Reading binder edits against MobC

The target is the plasmid mobilization relaxosome protein MobC, from Bacillota.

Target sequence: MTNRERNIQINFRVNEQERDLIYKKMHESDVKNLGAYLRKMAIDGQIFKLDNSPLREMNTNMSRFSSNLNQIAKRVNSTDTIYTEDIQEMKEMMVKIWQSQKYILSKLP

Starting binder sequence: SSIIEFIRLLAKEFADFVKEGEEFLFIAFLEILKDLIKEYVPEEERKEIVEEFEELFVEKGGFDPEILREVFEDL

Computed backbone of the complex, before any changes:
């Protein structure tokens, strides 16, 4: 029941078809947070013009990161052991994700 | 516990990348940290770890403090 409150509001109106389409496109991109989706598209919309493929690719890469991290977390929790190599592996994955994203963004019109 | 320390170490190792990253991607990373906290950190210990994240990512990394608070608001 309780919803998260935002400190600053931007108001605009949509009709039902526009709302349904917005949610459909957000879900096609595997994005679950409407605020994050709308801010991303509004600020970087030129990058995702007519196609959510770059956004989907970023979320696919983060999903792989999350899956690997959850496997490591489960092992740490069950064995009470931290291996520094696991932290470095996750760091290397994130660095590659961010480098790939910066390259993609720099090459889009 | 070791899982809580792991979560802290993960955040610490990623602190240097917070200001260089694209906001959407960093929010996705923060959502992953939140899920780990929900899974492994007792409720009474969550405030302290989130305060550590605020110090690491906002003061050191320059990330927007209001967005970070919004991500972690429901802990």
């Amino acid at each position: 029941m309780t919803n998260r409150e935002r400190n600053i509001q931007i108001n605009f109106r949509v009709n039902e078809q526009e709302r349904d389409l917005i949610y459909k496109k957000m879900h096609e991109s595997d994005v679950k947070n409407l605020g994050a989706y709308l801010r991303k598209m509004a600020i970087d919309g030129q990058i995702f013009k007519l196609d959510n493929s770059p956004l989907r690719e970023m979320n696919t890469n983060m999903s792989r990161f999350s899956s690997n991290l959850n496997q490591i977390a489960k092992r740490v929790n069950s064995t009470d052991t931290i291996y520094t190599e696991d932290i470095q592996e996750m760091k290397e994955m994130m660095v590659k994700i961010w480098q790939s994203q910066k390259y993609i963004l720099s090459k889009l019109p | 516990s070791s899982i809580i320390e792991f979560i802290r170490l993960l955040a610490k190792e990623f602190a240097d990348f917070v200001k260089e990253g694209e906001e959407f991607l960093f929010i996705a990373f923060l959502e992953i940290l939140k899920d780990l906290i929900k899974e492994y950190v007792p409720e009474e210990e969550r405030k302290e770890i989130v305060e550590e994240f605020e110090e690491l990512f906002v003061e050191k990394g320059g990330f927007d403090p209001e967005i970070l608070r919004e991500v972690f608001e429901d802990l």

Every structure and outcome here is a computed prediction, and nothing has been measured.

Q: What does the binder edit S2N do to predicted affinity for the target?

A: It leaves it about unchanged. S2, at the start of the binder's first helix, hydrogen bonds to target D80 through both backbone and side chain. Asparagine loses the bond between the two side chains, keeps the others and reaches target I82, apparently an even trade. The starting binder remains the best design so far.

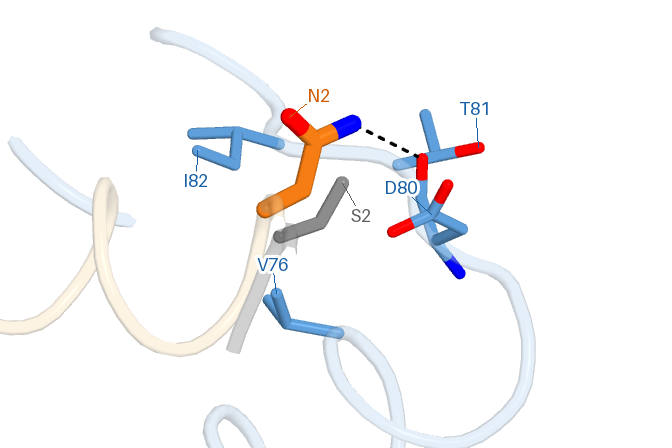
S2N near target D80, T81 and I82, with the old side chain in gray, the new one in orange and target residues in blue. Only one of the repeated predictions is pictured each time, with dashes for its possible hydrogen bonds; a bond that most other predictions lack is treated as absent in the text.

Q: Is the F24Y variant predicted to improve on the best design so far?

A: No, it is roughly equal. F24, in the binder's second helix, lies against target V31, A36, K40, L55 and N59. Tyrosine gives these up and only grazes target Q101, which suggests that the original contacts contribute little.

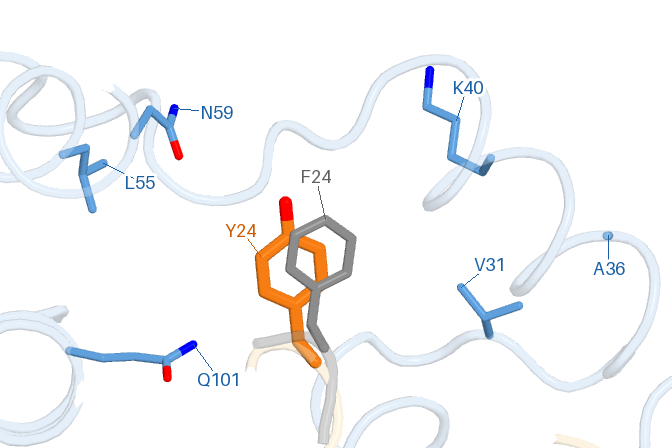
F24Y with target V31, A36, K40, L55, N59 and Q101.

Q: Is the F24L variant expected to bind worse than the best design so far?

A: No, it is about equivalent. Leucine leaves the same patch and just brushes target F48, while binder E20 meets target W98. An aromatic ring seems optional at position 24.

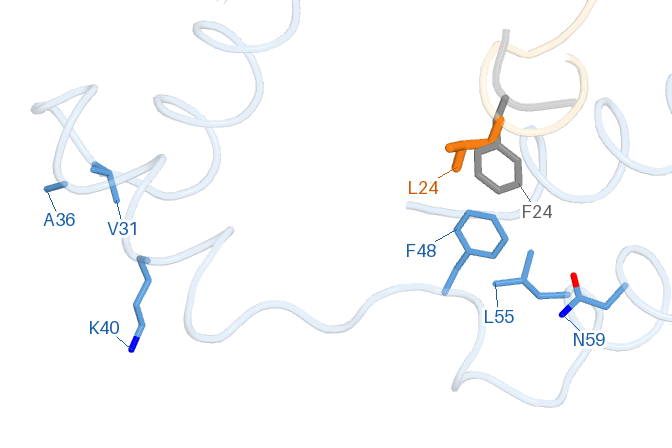
F24L with target V31, A36, K40, F48, L55 and N59.

Q: In the model, does E22F+R69N+F72L tighten or loosen the complex?

A: Neither, to any clear degree. Binder loop residue E22 touches target Q101; phenylalanine adds a backbone hydrogen bond there and extends to target L105. Binder positions 69 and 72, in the fourth helix, stay clear of the target. The binder resettles and its F14 loses target M90 and K91, so gains and losses may cancel.

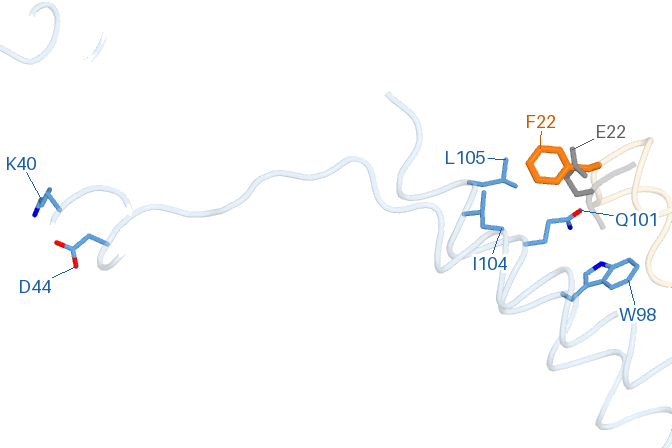
E22F with target W98, Q101, I104 and L105.

Q: Is the F29L+Y40N+E73Q variant predicted to be the better binder?

A: No, it is comparable. In the binder's second helix, L29 keeps the old ring's contact with target F65 but loses M94. N40 replaces tyrosine's contacts at target A73 and N77 with a hydrogen bond to N77. Binder position 73 makes no lasting contact before or after. The binder also moves, so the individual effects cannot be separated.

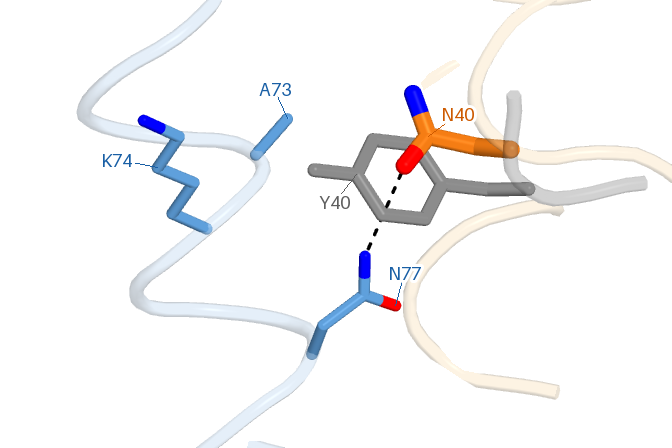
Y40N with target A73, K74 and N77.

Q: What does A28F do to predicted affinity?

A: It raises it. The small A28, in the binder's second helix, reaches only target M62. Phenylalanine spans M62, F65 and I97, probably filling hydrophobic space that alanine leaves empty. As the binder adjusts, its L10 and E13 gain target M90, while its F14 loses M90 and K91. A28F is carried forward in the best design so far.

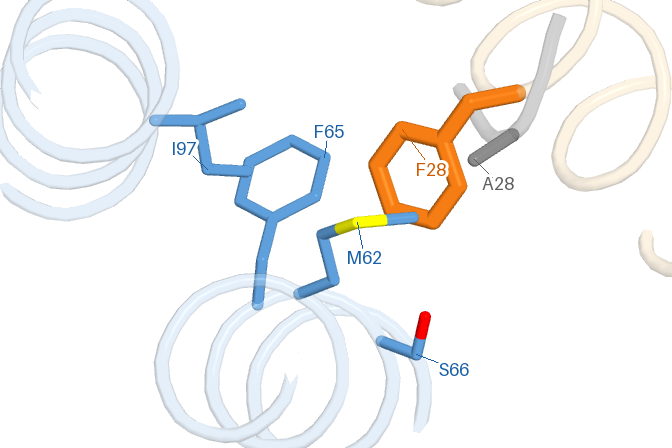
A28F with target M62, F65, S66 and I97.

Q: Is the F14L variant a predicted improvement on the best design so far?

A: No, it is roughly level. F14, in the binder's first helix, contacts target F65 and M94, and leucine retains only M94. Binder F6 picks up target M90, which may compensate.

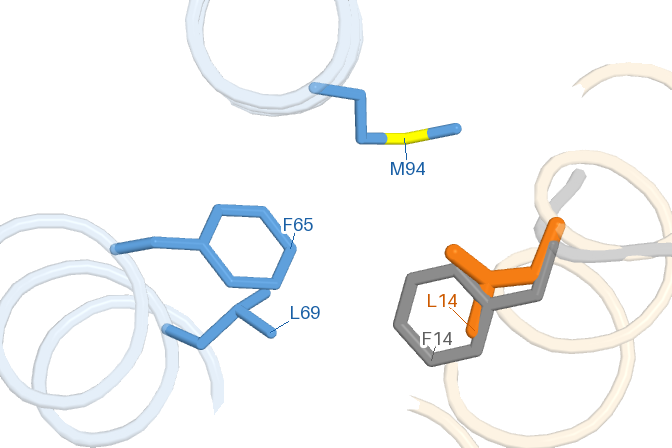
F14L with target F65, L69 and M94.

Q: Is the I32N variant modelled as a worse binder than the best design so far?

A: No, it is better. I32, in the binder's second helix, rests against target F65 and L69. Asparagine keeps both and adds a hydrogen bond to target S66, while binder L36 regains target L69. A polar group can be costly beside hydrophobic residues, but this amide finds a partner, which plausibly explains the gain. I32N joins A28F in the best design so far.

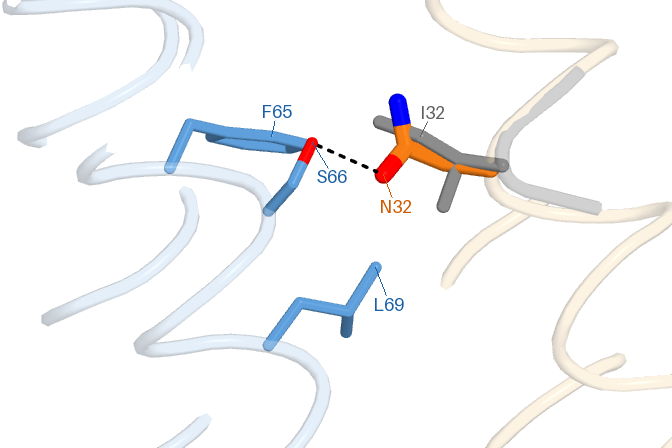
I32N with target F65, S66 and L69.

Q: Does G21M tighten or loosen the modelled complex?

A: Neither; it stays much the same. Glycine in the binder's loop has no lasting contact, whereas methionine reaches target M94 and W98. Binder E22, however, loses a hydrogen bond it had formed to W98, and binder F6 leaves target A73, perhaps offsetting the added surface.

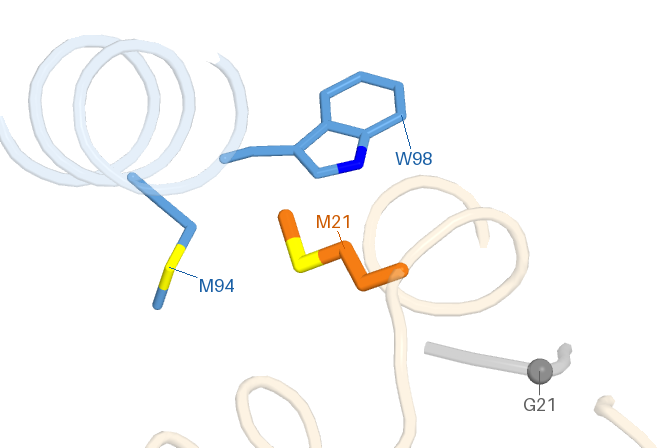
G21M with target M94 and W98, the old binder superimposed on the new pose.

Q: Is the E22S variant expected to be the better binder?

A: No, it is comparable. Glutamate hydrogen bonds to target W98, and the shorter serine bonds to Q101 instead. The binder's loop appears able to use either polar partner.

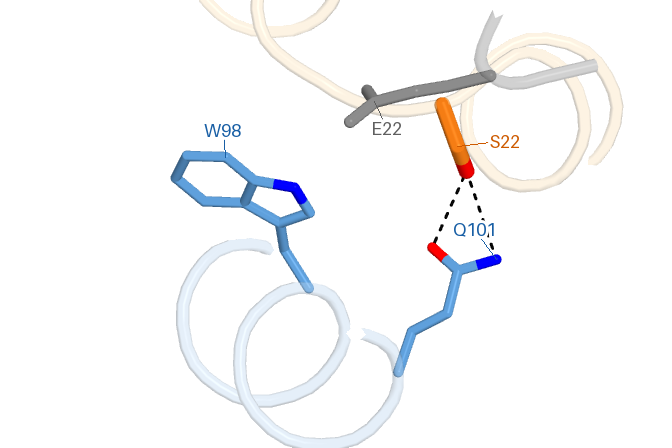
E22S with target W98 and Q101.

Q: What does K34Y do to computed affinity?

A: It leaves it essentially unchanged. Position 34 is in the binder's second helix, but neither lysine nor tyrosine engages the target there. Contacts elsewhere rearrange without net benefit.

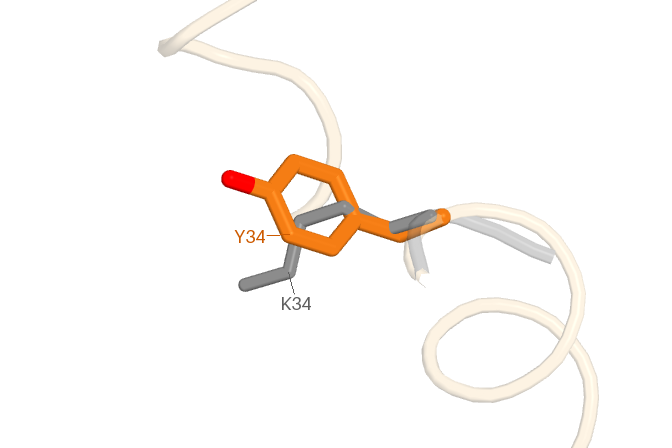
K34Y, with no target residue close enough to be drawn.

Q: Is the S2A variant predicted to improve on the best design so far?

A: No, it is roughly equal. Alanine lacks serine's hydroxyl and loses its hydrogen bonds to target D80, yet still touches D80 and bonds to it through the backbone. The hydroxyl therefore looks dispensable.

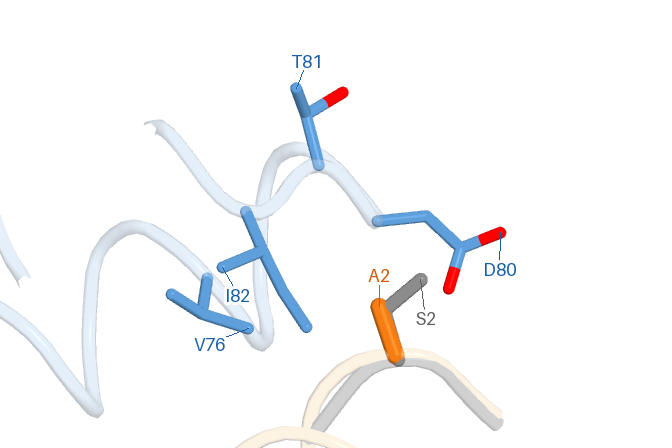
S2A with target V76, D80, T81 and I82.

Q: Is the E5R variant expected to bind worse than the best design so far?

A: No, it is about equivalent. E5, in the binder's first helix, leans on target I82, which arginine only skims. Neither forms a salt bridge to the target, which may be why reversing the charge matters so little.

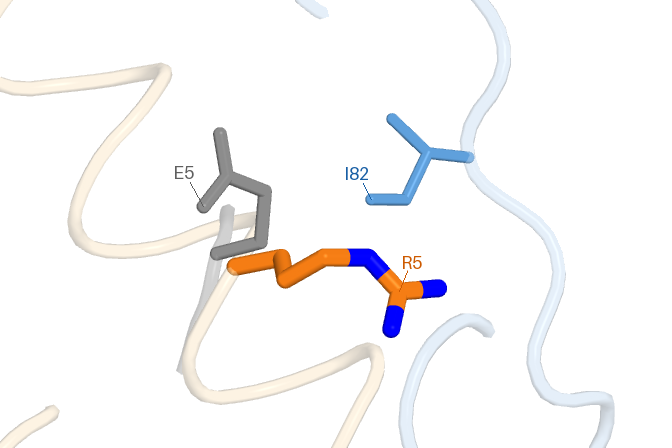
E5R with target I82.

Q: In the model, does F14I tighten or loosen the complex?

A: Neither, appreciably. Isoleucine loses the ring's contact with target F65 and hardly reaches M94, while binder F6 and E13 gain target M90. As with leucine, neighbours may make up for the smaller side chain.

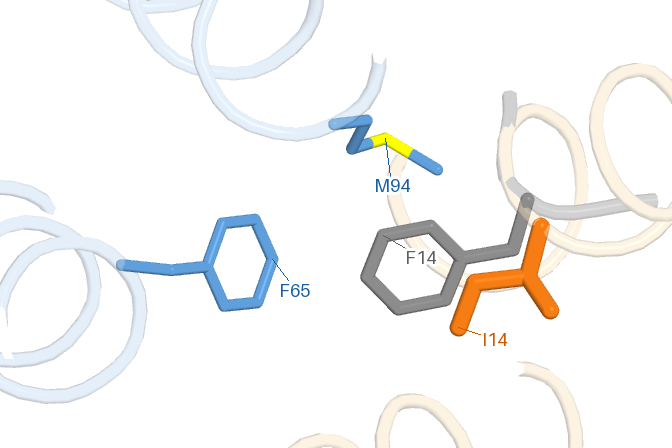
F14I with target F65 and M94.

Q: Is the G21M+F24Y+P42S variant predicted to be the better binder?

A: No, it is comparable. Binder M21 adds only glancing contact with target W98 and Q101. Binder F24 by now sits against target M58 and M62, and tyrosine keeps just M62. Binder loop position 42 stays off the target. Binder E20 and E22 gain backbone hydrogen bonds to W98 and Q101, but E22 loses its bond to W98 and binder F28 loses target I97.

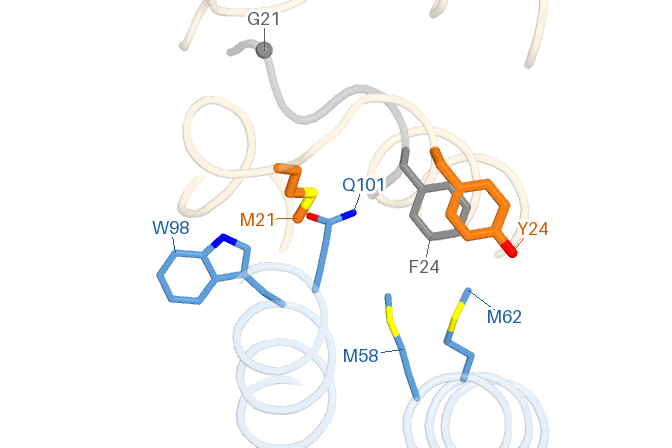
G21M and F24Y with target M58, M62, W98 and Q101.

Q: What does S2N do to predicted affinity now that A28F and I32N are present?

A: It leaves it about the same. Asparagine again exchanges a side-chain hydrogen bond with target D80 for contact with I82, so the edits in the binder's second helix do not seem to alter this trade.

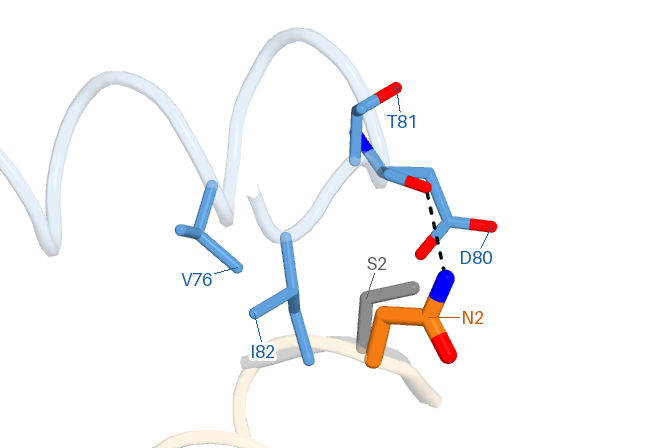
S2N with target V76, D80, T81 and I82.

Q: Is the S2A+F14L+G21M variant a predicted improvement on the best design so far?

A: Yes, it is an improvement. Binder A2 loses serine's side-chain bonds but keeps the backbone bond to target D80 and now also touches T81 and I82. Binder L14 lets go of target F65 and only grazes M94, while binder M21 lightly meets target W98 and Q101. Nearby, binder L10 gains M94 and binder E20 makes a backbone hydrogen bond to W98, though binder F24 loses M62 and F28 loses I97.

Each edit alone made little difference, so none can take the credit. Together they may let the first helix and loop settle better, although the contacts do not fully explain the gain. All three enter the best design so far.

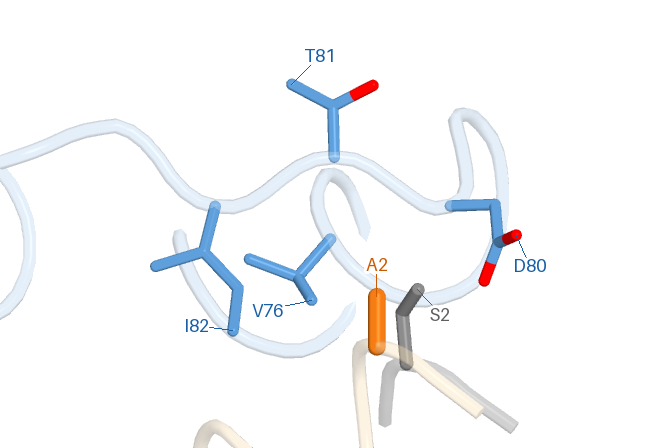
S2A with target V76, D80, T81 and I82.

Q: Is the E5R+E22S+L36V variant modelled as a worse binder than the best design so far?

A: No, it is about equivalent. Binder R5 keeps glutamate's contact with target I82. Binder S22 hydrogen bonds to target Q101 but loses L105, and V36, in the binder's second helix, adds target A73 to L69. Binder E13 gains a salt bridge to target K91, while binder L10 loses L69 and M94, apparently balancing out.

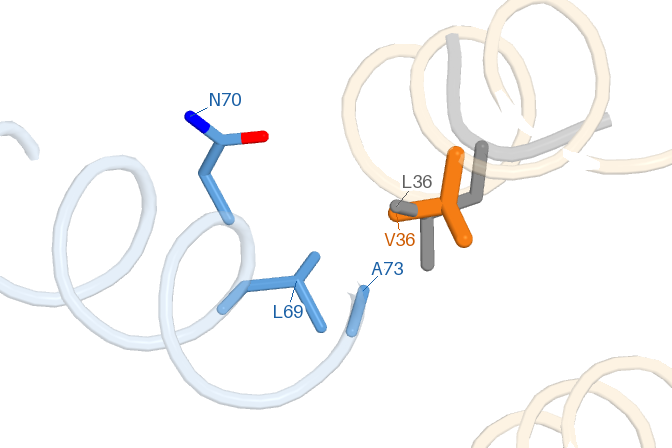
L36V with target L69, N70 and A73.

The best design overall carries S2A+F14L+G21M+A28F+I32N. It is predicted to bind far better than the starting binder, and its interface is modelled with confidence.

Final binder sequence: SAIIEFIRLLAKELADFVKEMEEFLFIFFLENLKDLIKEYVPEEERKEIVEEFEELFVEKGGFDPEILREVFEDL

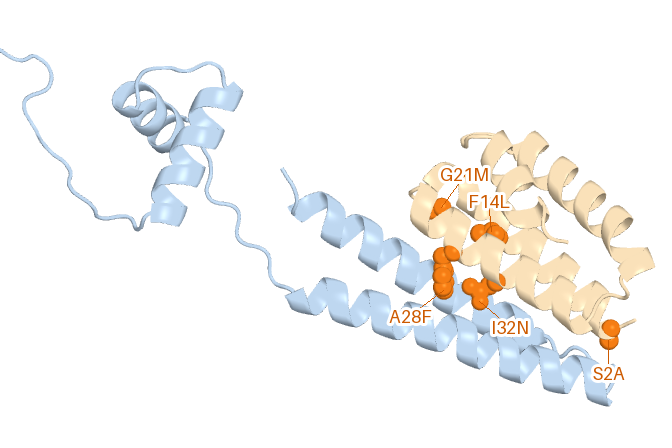
The final complex, with the target in pale blue, the binder in pale orange and side chains that differ from the start as orange spheres.

The predictions favor a binder that covers the target's hydrophobic helical surface while pairing with the polar groups beside it. The clearest lessons are a large hydrophobic side chain at binder position 28, against target M62 and F65, and an amide at position 32 that bonds to target S66 while staying against F65 and L69.

Hydrophobic residues carry much of the remaining modelled interface: binder I3 and F6 around target A73 and V76, L9 and L10 across target I87, M90 and M94, and L25 against target M58, I97 and W98. These were never edited, so the case for them rests on contacts alone. Binder positions 2, 20 and 22 add backbone hydrogen bonds to target D80, W98 and Q101. Alanine at 2, leucine at 14 and methionine at 21 are favored as a set.

No variant is predicted to be clearly worse, so what to avoid is mainly missed opportunity: leaving position 28 small or target S66 unpaired, or expecting gains from swaps at tolerant binder positions such as 5, 22 and 24, or at position 34, away from the target.